# Refining a minibinder against a stress-response A/B barrel protein

The starting design is a 92-residue minibinder that sits against its target with one strand and one helix. The target is a stress-response A/B barrel domain-containing protein from Verrucomicrobiales, and the sequence used may cover just one of its domains.

Target sequence: MKNKYPLAQSLFILVMSFSLAVAHSEESKKATDAKLHQIGLVWLKDAGDEETRQKVIDAVHEFGRAIPEVKSAVVGTSAGQESPYLDTSYDLCFILTFEDEESRQRYNEHPVHQKAAQEVFLPLSEKLQFYLFVSQ

Starting design: MEELKFEVAGNKFRAYIENGMIYVVLEYNGKEITFAFGYDGSDSEETVEEVLDELFDFTKEVYEEDKDIDPFELWSKLSRFVKELQERLRSQ

This is the structural model for those sequences.
Amino acid sequence: MKNKYPLAQSLFILVMSFSLAVAHSEESKKATDAKLHQIGLVWLKDAGDEETRQKVIDAVHEFGRAIPEVKSAVVGTSAGQESPYLDTSYDLCFILTFEDEESRQRYNEHPVHQKAAQEVFLPLSEKLQFYLFVSQ
Amino acid sequence: MEELKFEVAGNKFRAYIENGMIYVVLEYNGKEITFAFGYDGSDSEETVEEVLDELFDFTKEVYEEDKDIDPFELWSKLSRFVKELQERLRSQ
Repeated sequence: MKNKYPLAQSLFILVMSFSLAVAHSEESKKATDAKLHQIGLVWLKDAGDEETRQKVIDAVHEFGRAIPEVKSAVVGTSAGQESPYLDTSYDLCFILTFEDEESRQRYNEHPVHQKAAQEVFLPLSEKLQFYLFVSQ
Repeated sequence: MEELKFEVAGNKFRAYIENGMIYVVLEYNGKEITFAFGYDGSDSEETVEEVLDELFDFTKEVYEEDKDIDPFELWSKLSRFVKELQERLRSQ
């Protein structure tokens, strides 16, 4: 192993815990204003089949309805415009919004997501591409 | 930027850093799955190589624990690892 995980020596042995709790509470509120967003691009094995496309769309809508950690779920197809600045090769794009990475991990472990992953996304897709970013 | 190619538990990976993003490309049962994470660390060749080597080592550890992990669970573990790695690098 080139680099083991040497933990930083950030031991906090502080005497005045209630003063720190107040300060941390205000900084935690500021830190939690940022949101975590997941973009998914899907290339389908059967791109011309509307039923296949609708199964993916329905699965994403179900994430928004059934999974509390999913604060927003948007899904659709390319807008149809062509430009050297636009990638229009994907069949579907979806965007999910979470409070933070811990929330996204609970989404990943949620039975609704696990079922869709195994029955919809993995079997119906030729290619998947995901981005994670934090809004400012 | 140079990419690191590796194979773990029969799955082929390519990893690289480009334009403020870490890309991990997985070939899984004949499909290409790409995970991209924001990266705010140094562009130096030494730091990039360190990040990619740590990704490789972590991926090996994940598969040692669960040889049959599915790609979405792998992605979840990579996401947490990348966040923690960047926090550690900032503190240096």

The binder's fourth strand pairs with a target strand, with backbone hydrogen bonds running from its Glu32, Thr34 and Ala36 to the target's Leu128, Phe130 and Leu132. Glu32 also forms a salt bridge with target Lys127. Alongside, the binder's second helix lays Phe72 and Trp75 on a largely hydrophobic surface around target Phe130, while its Ser76, Ser79 and Arg80 meet a polar patch at target Glu101 and Gln105.

All structures and binding outcomes here come from computation, not measurement. Each candidate is made from the working design, meaning the best design so far.

## The paired strand and the helices around it

The first candidate has aspartate in place of Ala36, a binder residue that rests against target Tyr131 and bonds through its backbone to Phe130 and Leu132. It is a poorer predicted binder and is dropped. No reliable bound arrangement emerges, but a larger, charged side chain plausibly fits badly against the aromatic ring, where it would have to shed water.

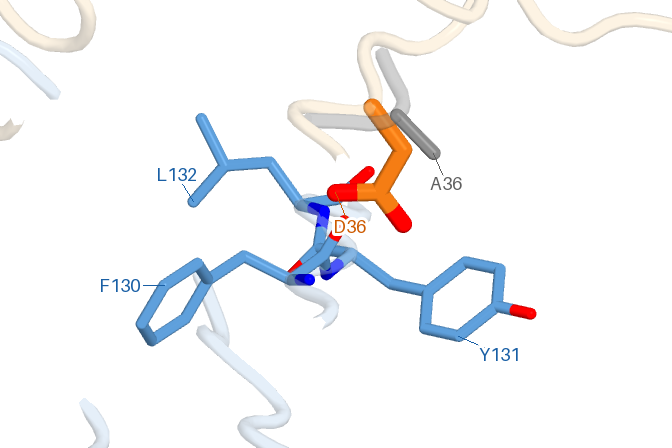
Aspartate in place of Ala36 near target Phe130, Tyr131 and Leu132, overlaid on the earlier pose, with the old side chain gray, the new one orange and the target's residues blue. Here and below, any dashes link polar atoms that lie close in one sampled model; some don't hold up in repeat predictions, and the text doesn't count them.

Next come lysine in place of Glu49 and arginine in place of Glu50, on the binder's first helix, where neither glutamate keeps contact with the target. The pair is predicted to be harmless, but brings no gain and is not kept. Neither new residue engages the target, which probably explains why reversing the charges matters so little. Elsewhere, binder Lys31 meets target Glu126 and binder Ser76 adds a hydrogen bond to target Gln105, while binder Trp75 leaves target Leu132.

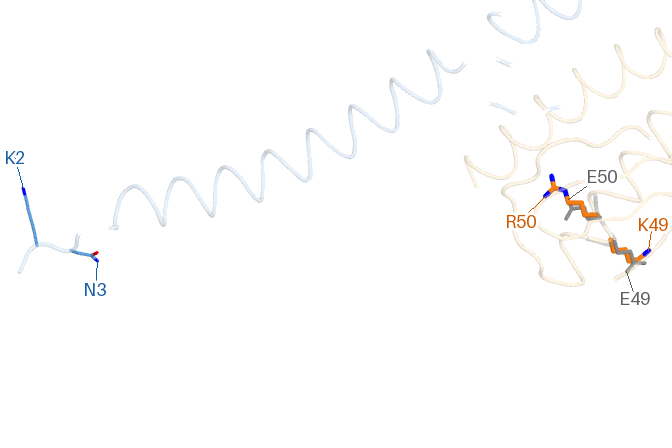
Lysine in place of Glu49 and arginine in place of Glu50, with target Lys2 and Asn3.

On the binder's second helix, tryptophan goes in place of Phe81, which has no lasting target contact. Predicted binding is about the same, so the working design stands. The tryptophan also stays off the target, although the binder shifts, and target Gln105 gains a hydrogen bond from binder Ser76 while losing that from Arg80.

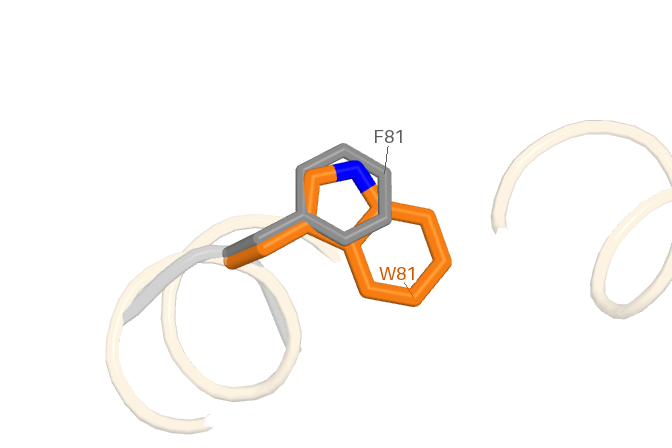
Tryptophan in place of Phe81, with the old binder overlaid on the new pose and no target residue near enough to draw.

Methionine in place of Glu54 changes another first-helix residue with no regular partner on the target. The substitution is predicted to be neutral and is left behind. The methionine does settle against target Tyr5, a reminder that a new contact need not make a better design.

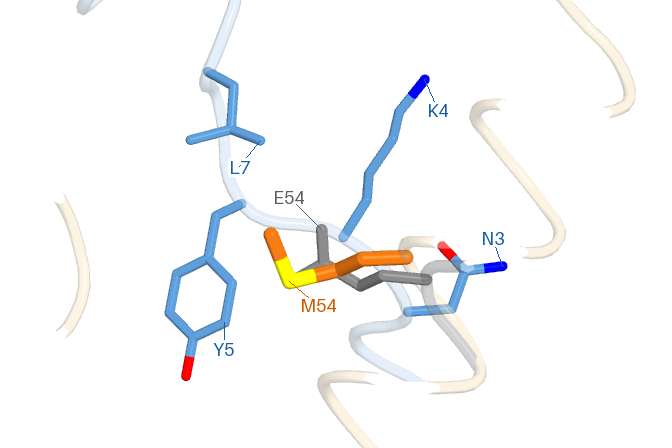
Methionine in place of Glu54, with target Asn3, Lys4, Tyr5 and Leu7.

A turn further along, glutamate in place of Asp57 lengthens a binder side chain that lies outside the interface. This is predicted to be harmless, with no benefit to carry forward. The glutamate keeps the charge and still finds no target partner. The hydrogen bond between binder Arg80 and target Gln105 disappears at no apparent cost.

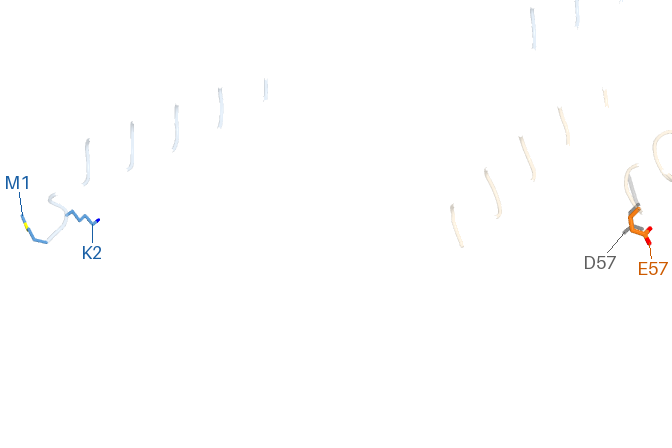
Glutamate in place of Asp57, with target Met1 and Lys2.

The next candidate combines isoleucine in place of Glu61 with isoleucine in place of Phe81. Neither original binder residue holds on to the target. The combination is predicted to be harmful and is discarded. Its placement on the target is uncertain, so contacts cannot explain the loss, and neither substitution can be blamed alone.

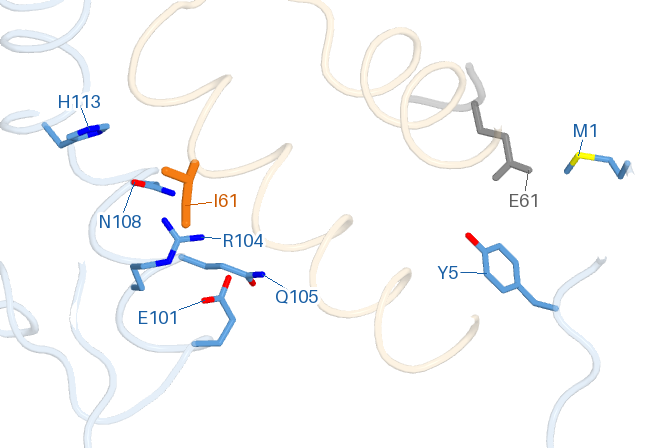
Isoleucine in place of Glu61, overlaid on the earlier pose, with target residues including Glu101, Arg104, Gln105 and Asn108.

Near the end of the binder's second helix, tyrosine goes in place of Arg88, which makes no persistent target contact. The result is a poorer predicted binder, and the arginine stays. The candidate has no dependable binding position, and the contacts offer no reason why.

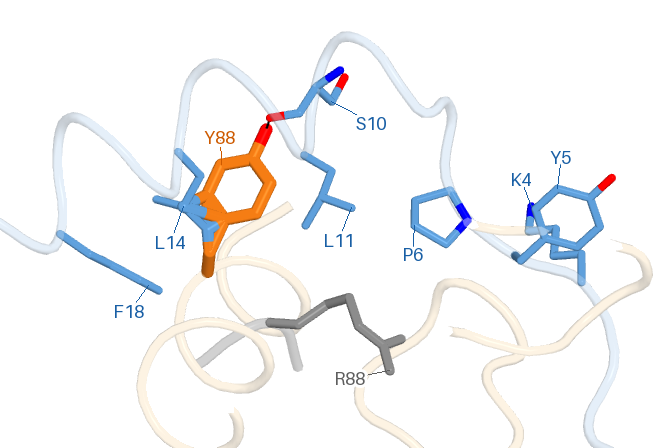
Tyrosine in place of Arg88, with target residues including Tyr5, Leu11, Leu14 and Phe18.

## The rim of the interface

Arginine in place of Lys31 comes together with isoleucine in place of Asp57. Binder Lys31 lies against target Leu122 and hydrogen-bonds to its backbone, close to the like charge of target Lys45, whereas Asp57 has no steady partner. The pair is predicted to be neutral and is not adopted. Arg31 keeps the lysine's contacts and also bonds to the backbone of target Ser125, while Ile57 remains unengaged. The positive charge still sits near Lys45, which may limit what the added bond can offer.

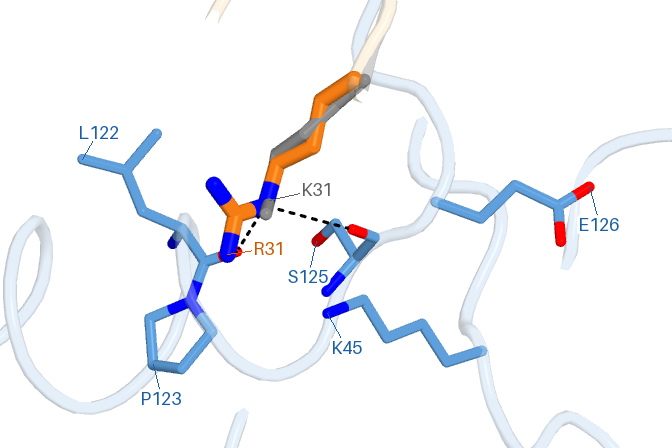
Arginine in place of Lys31, with target Lys45, Leu122, Pro123, Ser125 and Glu126.

Valine in place of Phe81 shrinks a binder side chain that takes no steady part in the interface. This is predicted to be harmless, and the working design stays as it is. Valine makes no lasting contact either, but the binder shifts. Its Lys31 reaches target Glu126 and its Ser76 gains a bond to target Gln105, while its Trp75 and Arg80 let go of target Leu132 and Gln105, respectively. Since both valine and tryptophan are tolerated, size at position 81 seems to matter little.

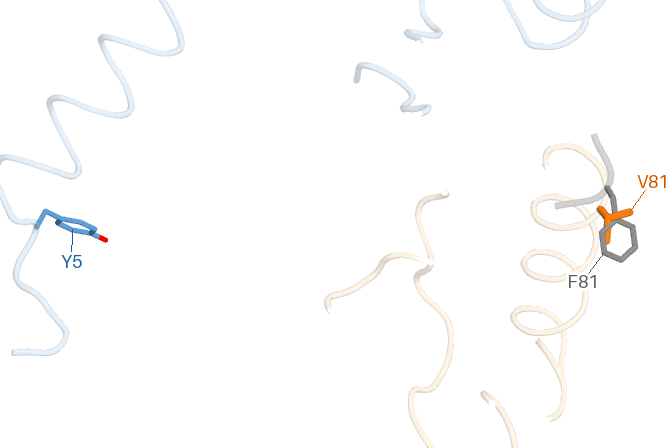
Valine in place of Phe81, with target Tyr5.

Another candidate carries tryptophan in place of Glu61 and phenylalanine in place of Arg80. Of these binder residues, only Arg80 has a regular partner, hydrogen-bonding to target Gln105. The candidate is a poorer predicted binder and is set aside. It yields no trustworthy model of the complex. A rigid ring may suit the polar patch badly, but both candidates that replace Glu61 have fared worse, so the cause could lie at either position.

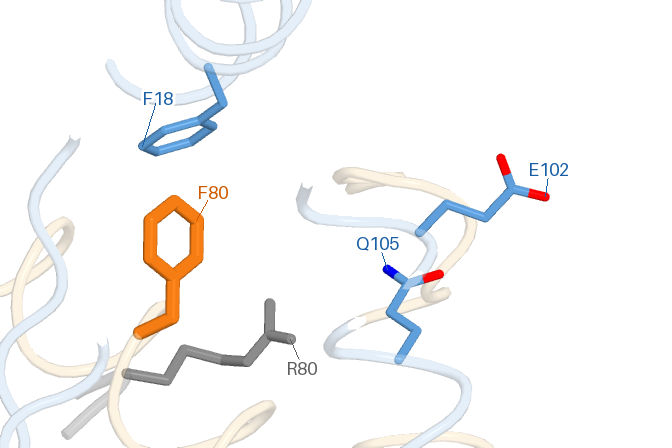
Phenylalanine in place of Arg80, with target Phe18, Glu102 and Gln105.

## Side chains along the paired strand

Asparagine in place of Ala36 puts an uncharged polar group where the binder's methyl group meets target Tyr131. The substitution is predicted to be harmful, so alanine remains. The binder can no longer be placed with confidence. Because asparagine and aspartate both do worse, charge alone is an unlikely explanation, and their shared size or polarity is more plausible.

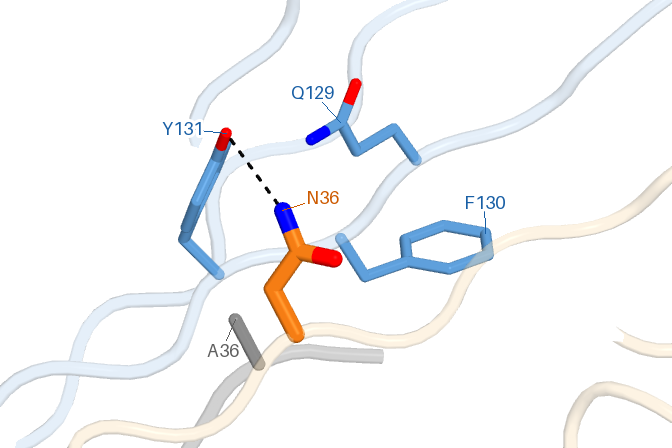
Asparagine in place of Ala36, with target Gln129, Phe130 and Tyr131.

Valine in place of Ile33 is then paired with proline in place of Phe35. Binder Ile33 lies against target Leu128 and Phe130, and binder Phe35 also leans on Phe130. This makes a poorer predicted binder, which is not kept. No well-defined complex results. Proline lacks a backbone amide hydrogen and tends to disrupt strands, while valine offers less hydrophobic surface than isoleucine, so either or both could be responsible.

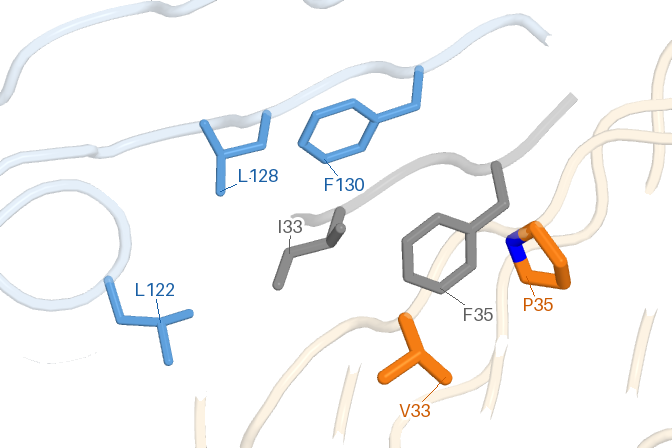
Valine in place of Ile33 and proline in place of Phe35, overlaid on the earlier pose, with target Leu122, Leu128 and Phe130.

The next candidate has methionine in place of Ala36, the binder residue beside target Tyr131, and alanine in place of Glu54, which has no stable target contact. Together they are predicted to be harmful, and both are dropped. The bound arrangement is again uncertain. The change at position 54 cannot be cleared, but charged, polar and hydrophobic replacements for Ala36 have now all appeared in poorer candidates, suggesting that room there is limited.

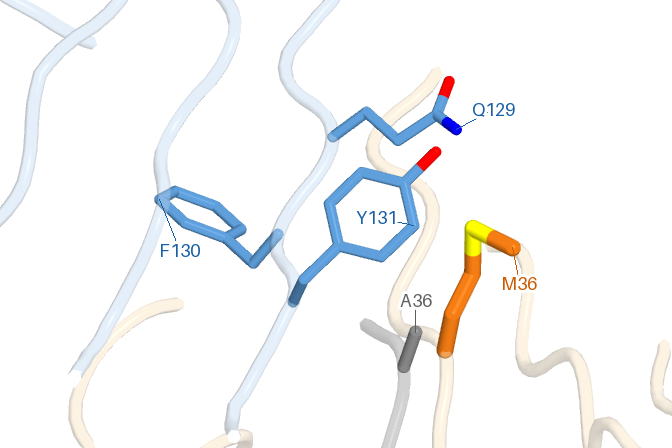
Methionine in place of Ala36, with target Gln129, Phe130 and Tyr131.

## The polar patch and the surface around target Phe130

Histidine in place of Arg80 alters the binder side chain that hydrogen-bonds to target Gln105, this time with no accompanying change. The candidate is a poorer predicted binder and goes no further. With no reliable complex to inspect, one possibility is that a short, stiff ring adapts to the target helix less readily than a flexible chain.

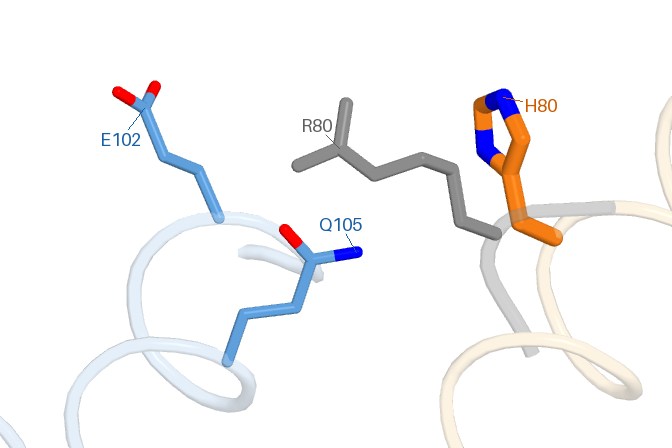
Histidine in place of Arg80, with target Glu102 and Gln105.

Glutamine in place of Trp75 removes a large binder ring that presses against target Gln38, Phe130 and Leu132. The substitution is predicted to be helpful, and this candidate becomes the working design. Gln75 only grazes target Gln38, Arg104 and Phe130, so its own contacts do not explain the gain. Perhaps tryptophan is too bulky for the binder's helix and strand to seat comfortably together.

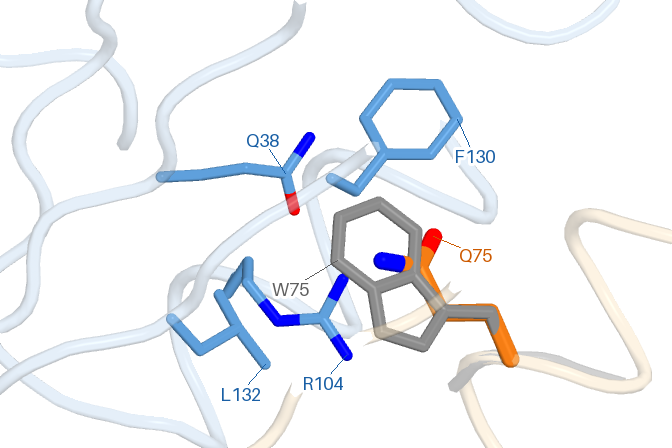
Glutamine in place of Trp75, with target Gln38, Arg104, Phe130 and Leu132.

With Gln75 carried forward, arginine goes in place of Ile33, the binder strand residue that covers target Leu128 and Phe130. This is a far poorer predicted binder, and isoleucine is retained. No convincing binding position is found. The likely reason is that a long, charged side chain gives up hydrophobic packing and is costly to bury among nonpolar neighbours.

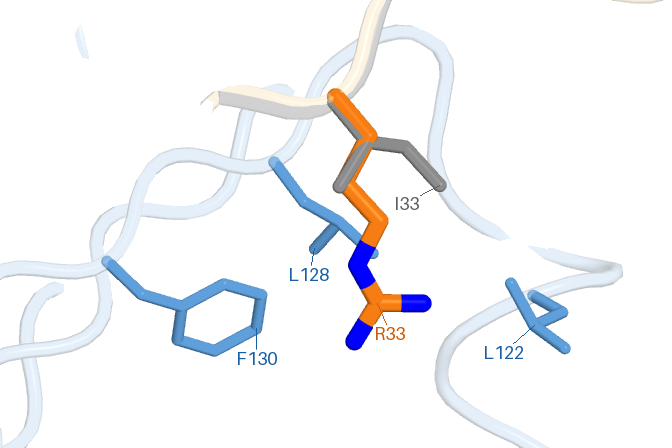
Arginine in place of Ile33, overlaid on the earlier pose, with target Leu122, Leu128 and Phe130.

Leucine in place of Arg80 exchanges the binder's hydrogen bond donor to target Gln105 for a branched hydrocarbon. The candidate is a better predicted binder, so Leu80 joins Gln75 in the working design. Leucine nestles against target Glu101 and Gln105, and binder Ser79 gains a hydrogen bond to target Arg104. Glutamate and glutamine have nonpolar stems, which leucine may fit better than the rings tried earlier. Those rings were tested with Trp75 still present, however, so the comparison is imperfect.

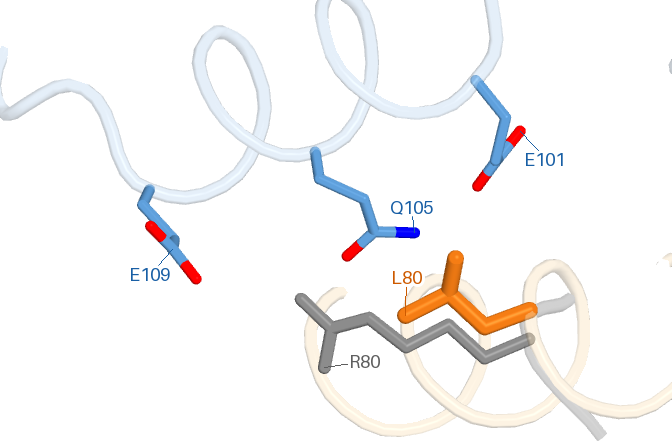
Leucine in place of Arg80, with target Glu101, Gln105 and Glu109.

Aspartate in place of Glu73 arrives with methionine in place of Gln75. Binder Glu73 only brushes target Asn108 and Gln114, and Gln75 sits just as lightly on target Gln38, Arg104 and Phe130. The pair is predicted to be helpful, and both are kept. Asp73 hydrogen-bonds to Asn108, and Met75 packs against Gln38 and Phe130. Meanwhile, hydrogen bonds are lost between the backbone of binder Phe72 and target Asn108, and between binder Ser79 and target Arg104. Methionine may restore packing without tryptophan's bulk, and the shorter acid may be better placed for its partner, but their contributions cannot be separated.

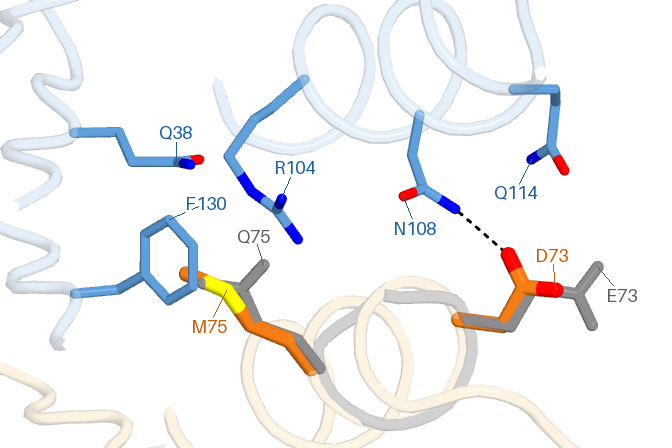
Aspartate in place of Glu73 and methionine in place of Gln75, with target Gln38, Arg104, Asn108, Gln114 and Phe130.

## The interface as a whole

The best design overall carries aspartate in place of Glu73, methionine in place of Trp75 and leucine in place of Arg80, all on the binder's second helix. It is a far better predicted binder than the starting design, and its interface is modelled with confidence.

Final design: MEELKFEVAGNKFRAYIENGMIYVVLEYNGKEITFAFGYDGSDSEETVEEVLDELFDFTKEVYEEDKDIDPFDLMSKLSLFVKELQERLRSQ

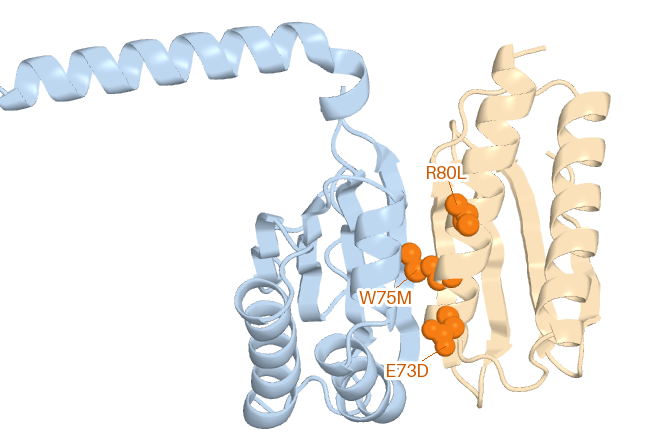
The final complex, with the target pale blue, the binder pale orange and the side chains that differ from the start as orange spheres.

Against this target, the predictions favor a binder strand that pairs with the backbone from target Leu128 to Leu132, here through binder Glu32, Thr34, Ala36 and Gly38. That strand supplies hydrophobic side chains at positions 33, 35 and 37, an acid at 32 facing target Lys127, and a small alanine at 36 against target Tyr131. Beside it, binder Tyr28, Pro71 and Phe72 gather around target Leu122, with the Phe72 ring also reaching target Phe121 and Phe130.

On the binder's helix, the predictions favor medium-sized nonpolar side chains: leucine at 80, and methionine at 75 in company with aspartate at 73. Short polar residues supply the hydrogen bonds, with binder Asp70, Asp73, Ser76 and Ser79 meeting target Gln118, Asn108, Arg104 and Glu101.

The predictions argue against arginine at binder position 33 above all, and also against larger residues at 36, tryptophan at 75 and histidine at 80. Proline in the paired strand, phenylalanine at 80 and hydrophobic replacements for Glu61 are suspect too, though they appear only in combinations. No substitution at a position outside the interface improves predicted binding, and the gains come from keeping the strand intact while adjusting the fit of the helix beside it.